# Side-chain changes in a nanobody designed against GlcG

The target was the Glc operon protein GlcG from Gammaproteobacteria.

Target sequence: MHSRPSLDAQEITALLDAALAEAGRNEWLVSIAVVDDGGHLLAFRRLPGATPSSAQIAIDKARSAALTRRPTRFFADMLSTGQPGAAFLHNVMPMPGGLPLLHEGQCLGGIAASGVRADFDEQIATAGIAALALTEQRHN

Starting nanobody (VHH), numbered sequentially along the chain: QLQLVESGGGLVQAGGSMRLSCAASGSIFLDLMGWHRQAPGKQRELVAAIIDRGTYYDDSVKGRFTISRDNTKNTVYLQMNSLKVEDTAVYYCARFFTILRGRTYWGQGTQVTVSS

Folding the sequences together gives this model.
Amino acid sequence: MHSRPSLDAQEITALLDAALAEAGRNEWLVSIAVVDDGGHLLAFRRLPGATPSSAQIAIDKARSAALTRRPTRFFADMLSTGQPGAAFLHNVMPMPGGLPLLHEGQCLGGIAASGVRADFDEQIATAGIAALALTEQRHN
Amino acid sequence: QLQLVESGGGLVQAGGSMRLSCAASGSIFLDLMGWHRQAPGKQRELVAAIIDRGTYYDDSVKGRFTISRDNTKNTVYLQMNSLKVEDTAVYYCARFFTILRGRTYWGQGTQVTVSS
């Protein structure tokens, strides 16, 4: 049997809440998704006023990050540097805003936002991850 | 064991600028890296964090501080502009884990003192 760490309910809540707080303080209307290491949905929020298309895009970015273990920006960079095949990779969303949740080379899942400029979407996802740093402090 | 070494602190006048560096003994690619600070009598607080090119800033420093990284040097930077006396603190570089049981790796800290 091979044991792997996974996100627990407190971590999932902290990720989502911190990403929502970052979106809120910038008045950005987005969808935010958190997925497990298989790309399956753990948590989701579409803010009122976020475009309907942002819902599935956020889920697709989070899934892409979890399954590839790369920021979705990595694939956006492939497109901009002359590798157009990135647009056709299965389970890849080549738009910034999705980030993998990694621990010592293991993937715990992914988090993403969608609904504003791609770099702002990525900022929201980063704020979500930063909440786990605050959680680490409170253990002392 | 990852080791983190901060440098670049010191004394600076209010309104001035300073750049902190954090050299890691191993790869920091795709790690959540950041800076915390602790002023006398206060709790340690997150100042800025970075993963890949995604950044996060505390409201008290947003627009004045910029976090960045150089993966070829395994180094994280904190550019601090428009410094205020309340920015006076010991600044710690950190590598964060994304699971509850992970431990944050801290550097030794570097003192930043802002005089009026």
């Amino acid at each position: 049997m091979h044991s792997r760490p996974s996100l627990d309910a407190q971590e999932i809540t902290a990720l989502l809440d911190a990403a929502l707080a970052e979106a809120g303080r910038n008045e950005w209307l987005v969808s935010i998704a958190v997925v497990d290491d298989g790309g399956h949905l753990l948590a989701f929020r579409r803010l009122p006023g976020a475009t309907p298309s942002s819902a599935q895009i956020a889920i697709d970015k989070a899934r892409s990050a979890a399954l590839t273990r790369r920021p979705t920006r990595f694939f956006a960079d492939m497109l901009s540097t002359g590798q157009p095949g990135a647009a056709f990779l299965h389970n890849v969303m080549p738009m910034p805003g999705g980030l993998p949740l990694l621990h010592e080379g293991q993937c715990l899942g992914g988090i993403a936002a969608s609904g504003v400029r791609a770099d702002f979407d990525e900022q929201i996802a980063t704020a979500g991850i930063a909440a786990l740093a605050l959680t680490e402090q409170r253990h002392n | 064991q990852l080791q983190l070494v901060e440098s670049g602190g010191g004394l600076v006048q209010a309104g001035g600028s300073m750049r902190l560096s954090c050299a890691a003994s191993g790869s920091i690619f795709l790690d959540l890296m950041g800076w915390h600070r602790q002023a006398p009598g206060k709790q340690r607080e997150l100042v800025a964090a970075i993963i890949d090119r995604g950044t996060y800033y505390d409201d008290s420093v947003k627009g004045r501080f910029t976090i960045s990284r150089d993966n070829t040097k395994n180094t994280v930077y904190l550019q601090m502009n428009s410094l205020k006396v309340e920015d006076t603190a010991v600044y710690y570089c950190a590598r964060f884990f994304t699971i509850l049981r992970g431990r944050t790796y801290w550097g030794q800290g570097t003192q930043v003192t802002v005089s009026s």

All structures and outcomes here were computed rather than measured, with each mutation judged by comparing predicted interfaces.

## 1. Isoleucine 99 to methionine

Changing isoleucine 99 to methionine, in the binder's CDR3 loop, gave a predicted loss. Ile99 had rested against the target's His103 and Leu108, whereas the longer, unbranched methionine lay against Pro5 and Glu11 instead. The new partners probably did not make up for the old ones, and the starting design remained the parent.

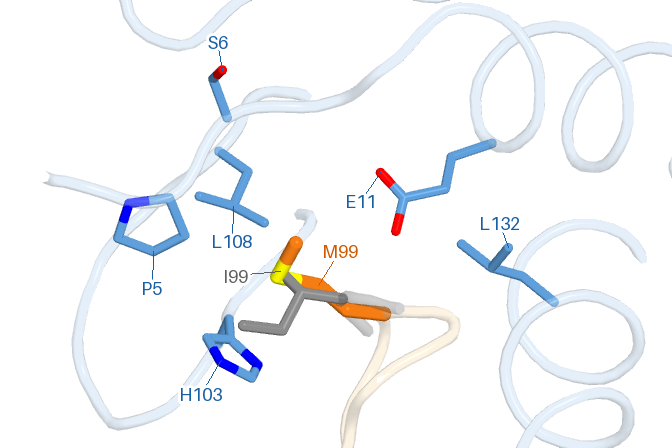
Isoleucine 99 (gray) to methionine (orange), with target residues in blue, including Pro5, Glu11, His103 and Leu108. Throughout, dashed lines are the polar contacts of just the one model drawn; the description keeps to bonds found in a majority of the models.

## 2. Leucine 30 to glycine

With leucine 30 in CDR1 mutated to glycine, the modelled interface deteriorated. Leu30 had packed against the target's Pro71 and Leu102, but glycine, which has no side chain, only grazed Leu102. Elsewhere, binder Arg101 gained a salt bridge to target Asp8, and binder Lys62 lost its hydrogen bond to target Asn26. The missing nonpolar packing was the likeliest cost, and the mutation was dropped.

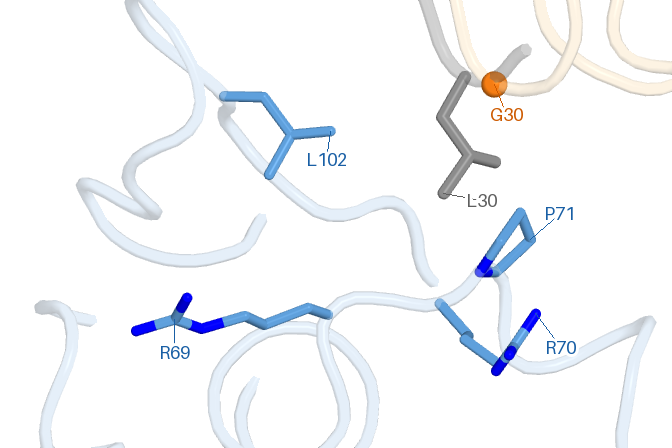
Leucine 30 to glycine, beside the target's Arg69, Arg70, Pro71 and Leu102.

## 3. Phenylalanine 96 to histidine

Mutating phenylalanine 96 to histidine in CDR3 improved the modelled interface. Both rings lay on the target's Ala133, but histidine also hydrogen-bonded to target Glu136, as did binder Thr104. Histidine offers a flat face together with polar nitrogens, which may suit a helix surface where an alanine sits beside a charged residue. This candidate became the parent.

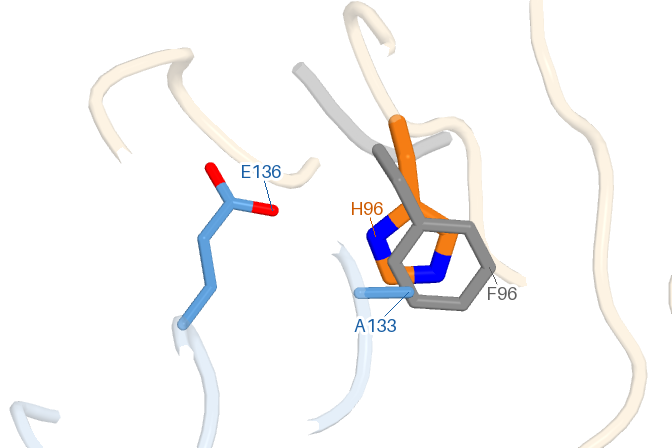
Phenylalanine 96 to histidine, with the target's Ala133 and Glu136.

## 4. Isoleucine 99 to methionine

On the His96 parent, isoleucine 99 to methionine left the modelled interface essentially unchanged. This time methionine kept isoleucine's contacts with the target's His103 and Leu108 while adding Pro5, and binder Ile51 picked up packing against target Thr126. Keeping the old partners may explain why the earlier penalty disappeared. The parent retained Ile99.

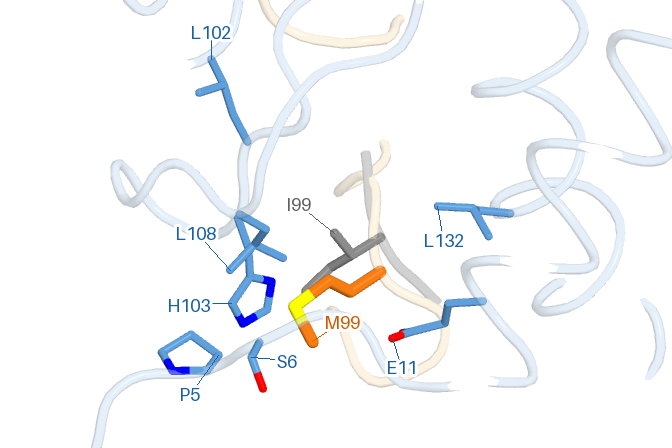
Isoleucine 99 to methionine, among target residues including Pro5, His103 and Leu108.

## 5. Tyrosine 56 to proline

A predicted gain followed the mutation of tyrosine 56 to proline in CDR2. Tyrosine had stretched across the target's Glu22, Ala127 and Ala130, while the compact proline sat against Gln123, Thr126 and Ala127 on a single helix. Binder Leu32 and Ile51 gained packing against target Ala130 and Leu99 respectively, and binder Arg53 gained a backbone hydrogen bond to target Glu122.

In exchange, binder Asp59 stopped packing against target Arg25, the salt bridge from binder Lys62 to target Glu22 disappeared, and so did the hydrogen bond from binder Thr104 to target Glu136. A small, rigid residue plausibly let CDR2 fit the helix closely enough to outweigh these losses. Pro56 was carried forward with His96.

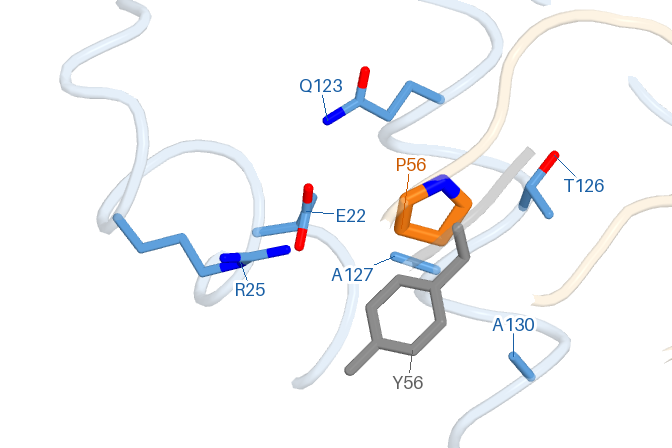
Tyrosine 56 to proline, with target residues including Glu22, Gln123, Thr126 and Ala127.

## 6. Leucine 32 to phenylalanine

Leucine 32 to phenylalanine, in CDR1, produced a large predicted loss. Leucine had touched the target's Ile129 and Ala130, and the aromatic ring moved along the helix to Ala130 and Ala133. Both side chains are hydrophobic, so shape probably mattered: the broad, rigid ring may not have fitted where leucine met Ile129. Leu32 stayed.

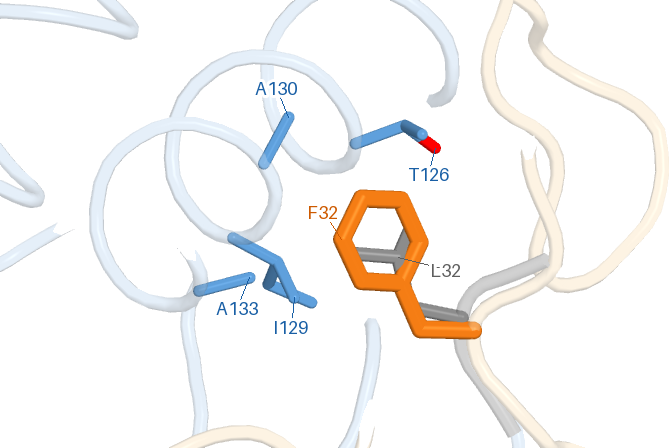
Leucine 32 to phenylalanine, against the target's Thr126, Ile129, Ala130 and Ala133.

## 7. Isoleucine 99 to leucine

Changing isoleucine 99 to leucine brought neither a predicted gain nor a loss. In this parent, Ile99 had shifted to lie among the target's Leu101, Leu108 and Leu132. Leucine kept Leu101 and Leu132 and exchanged Leu108 for Ile129. This looked like an even trade between aliphatic side chains of equal size, and the parent was kept.

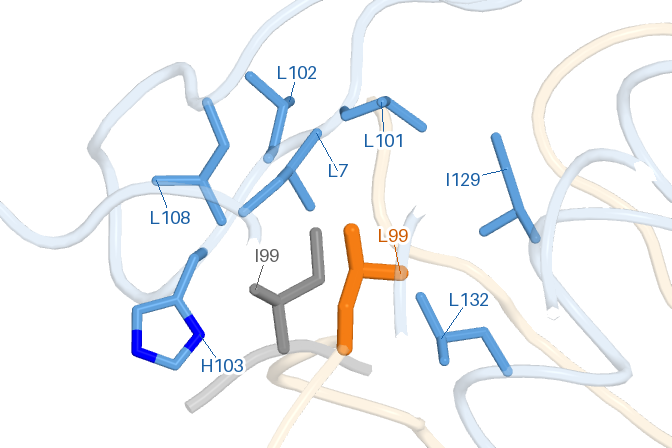
Isoleucine 99 to leucine, among target residues including Leu101, Leu108, Ile129 and Leu132.

## 8. Aspartate 52 to proline

The modelled interface deteriorated sharply when aspartate 52 in CDR2 was mutated to proline. Asp52 had packed against the target's Pro71, close to the like charge of Glu122. The candidate could not be placed reliably on the target, so it had no contacts to interpret. Proline removes a backbone NH and restricts the chain's angles, which may have distorted the loop. Asp52 was retained.

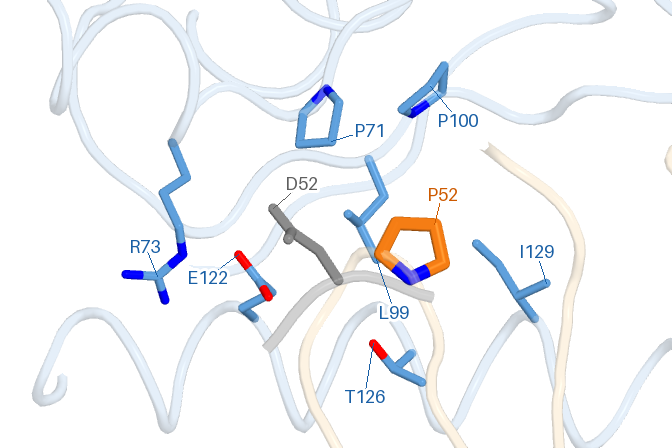
Aspartate 52 to proline, overlaid on the parent's pose near target residues including Pro71, Arg73 and Glu122.

## 9. Phenylalanine 29 to serine

Phenylalanine 29 to serine, in CDR1, made no appreciable difference to the modelled interface. The ring had only brushed the target's Arg70, and serine found no consistent partner. Tolerance of so different a side chain suggested that this position contributed little. The mutation was not carried forward.

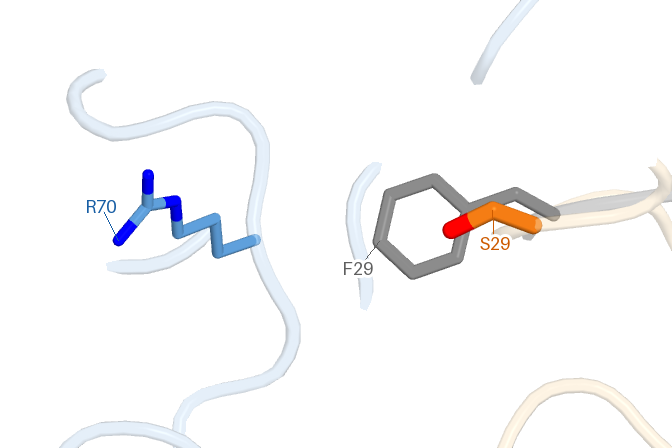
Phenylalanine 29 to serine, near the target's Arg70.

## 10. Proline 56 to arginine

Mutating proline 56 to arginine caused a large predicted loss. Arginine kept the contact with the target's Ala127 and formed a salt bridge with Glu22, but it gave up Gln123 and Thr126 and approached the positively charged Arg25. Binder Ile51 also left target Leu99, and binder Arg53 and Gly54 lost their backbone hydrogen bonds to target Glu122. The new salt bridge apparently could not pay for unseating CDR2, and Pro56 remained.

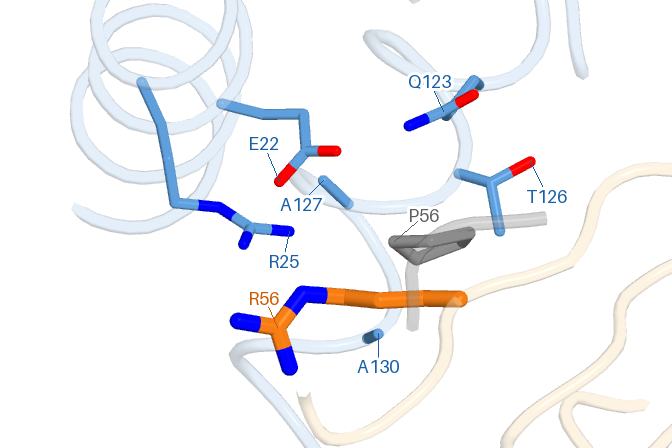
Proline 56 to arginine, with target residues including Glu22, Arg25, Gln123 and Ala127.

## 11. Glycine 54 to serine

With glycine 54 in CDR2 changed to serine, the modelled interface deteriorated severely. The backbone of Gly54 had hydrogen-bonded to the target's Glu122 and Thr126, whereas the serine candidate yielded no dependable binding arrangement. There may have been no room for a side chain so near the helix, or the turn may have needed backbone angles that glycine adopts most easily. The parent kept its glycine.

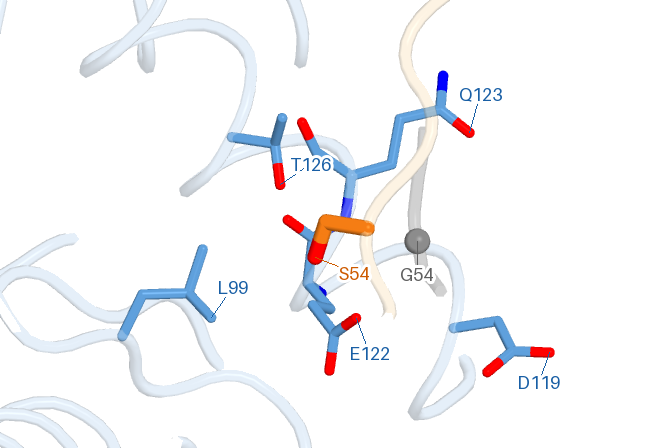
Glycine 54 to serine, superimposed on the parent's pose beside target residues including Glu122, Gln123 and Thr126.

## 12. Isoleucine 51 to methionine

A predicted loss came from changing isoleucine 51 to methionine in CDR2. Isoleucine had bridged the target's Leu99, on a strand, and Ile129, on a helix. Methionine touched Leu99 and Pro100, both on the strand. The stiffer, branched isoleucine probably filled the space between strand and helix better, and it was retained.

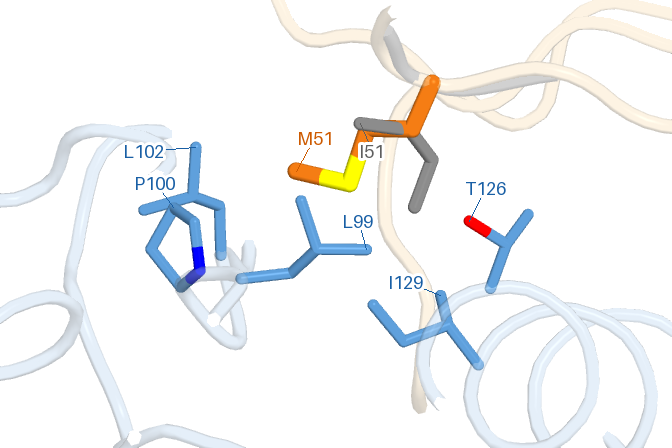
Isoleucine 51 to methionine, with target residues including Leu99, Pro100 and Ile129.

## 13. Arginine 53 to threonine

The modelled interface deteriorated on mutating arginine 53 to threonine in CDR2. Threonine preserved the packing against the target's Arg73 and the backbone hydrogen bond to Glu122. It also added a hydrogen bond to Glu122 and removed a positive charge from beside Arg73, so these contacts did not explain the result. Arg53 formed a salt bridge with target Asp77 in the starting model, though not in this parent's. It stayed in place.

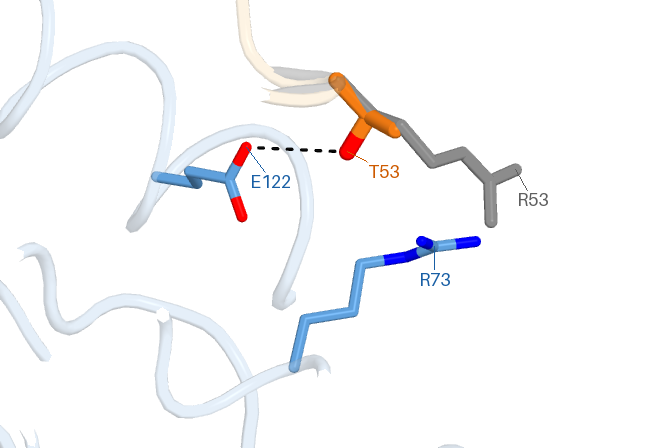
Arginine 53 to threonine, beside the target's Arg73 and Glu122.

## 14. Isoleucine 99 to methionine

On the parent carrying His96 and Pro56, isoleucine 99 to methionine gave a predicted gain. Isoleucine had touched the target's Leu101, Leu108 and Leu132, while methionine lay on Leu101, Leu102 and Ile129. Its neighbours rearranged too. Binder Leu100 gained packing against target Leu101 and a backbone-to-backbone hydrogen bond with target Leu102. Binder Thr98 hydrogen-bonded to the backbone of target Glu104, against which binder Phe97 no longer packed.

The flexible methionine may have let CDR3 align with the target's strand. The same mutation had been unfavorable on one parent and neutral on another, so its value evidently depended on the surrounding sequence. This candidate became the parent.

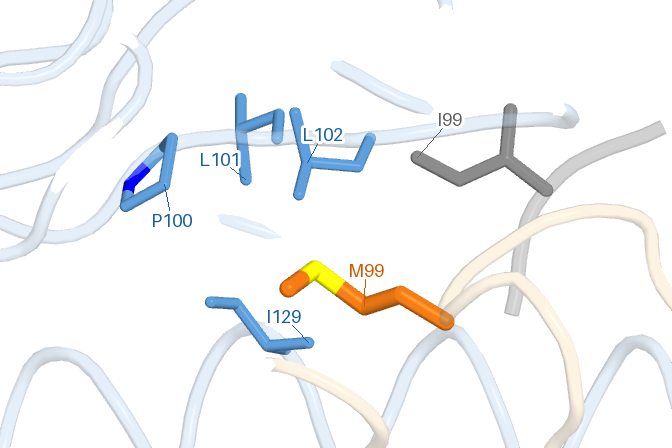
Isoleucine 99 to methionine, with the earlier binder laid onto the new pose beside the target's Pro100, Leu101, Leu102 and Ile129.

## 15. Histidine 96 to asparagine

Histidine 96 to asparagine led to a large predicted loss. In this parent, His96 packed against the target's Ala133 without its earlier bond to Glu136, and the smaller asparagine scarcely reached Ala133. Binder His36 gained a contact with target Leu134, but the contacts just acquired by binder Thr98 and Leu100 vanished. A ring at position 96 probably helped to support CDR3 in a way that polarity alone could not. His96 was kept.

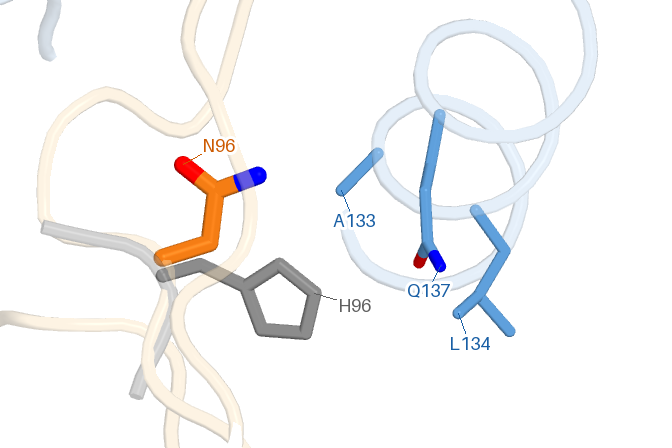
Histidine 96 to asparagine, with the target's Ala133, Leu134 and Gln137.

## The final design and what GlcG wants from a binder

The best design was candidate 14, which combined tyrosine 56 to proline, phenylalanine 96 to histidine and isoleucine 99 to methionine. It showed a large predicted gain over the start, and its interface was modelled with confidence.

Final sequence: QLQLVESGGGLVQAGGSMRLSCAASGSIFLDLMGWHRQAPGKQRELVAAIIDRGTPYDDSVKGRFTISRDNTKNTVYLQMNSLKVEDTAVYYCARHFTMLRGRTYWGQGTQVTVSS

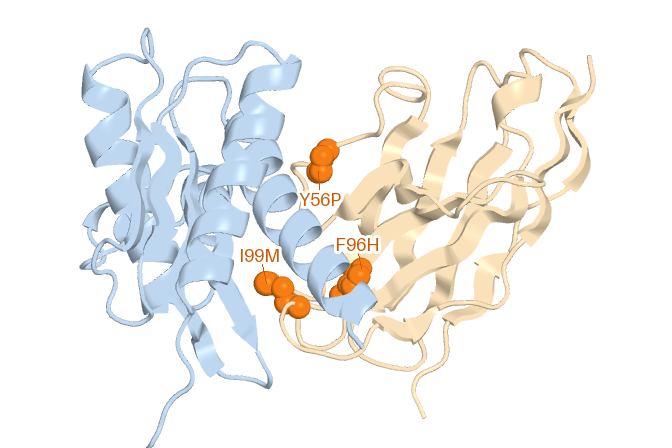
The whole final complex, with the target in pale blue, the binder in pale orange and the side chains that differ from the start as orange spheres.

The predictions favored a CDR2 seated closely against the target helix running from Glu122 to Ala130. That meant glycine at binder position 54 for backbone hydrogen bonds, compact proline at 56, and branched isoleucine at 51 to span target Leu99 and Ile129. Binder Asp52 and Arg53 were also preferred to the replacements tried, and in the final model they formed salt bridges with target Arg73 and Asp77 respectively.

In CDR1, the models favored leucines at 30 and 32, covering the target's Pro71 and Leu102 and the helix around Ala130, while position 29 tolerated serine. In CDR3, they favored a polar ring at 96 over target Ala133 and a hydrophobic side chain at 99. Methionine did best there only once His96 and Pro56 were both present, when binder Leu100 paired with the backbone of target Leu102.

The predictions argued against stripping the side chain from binder position 30, putting a bulky ring at 32, or shrinking 53 or 96. They also disfavored changes likely to unsettle CDR2, namely methionine at 51, proline at 52, serine at 54 and arginine at 56, even though the last offered a new salt bridge.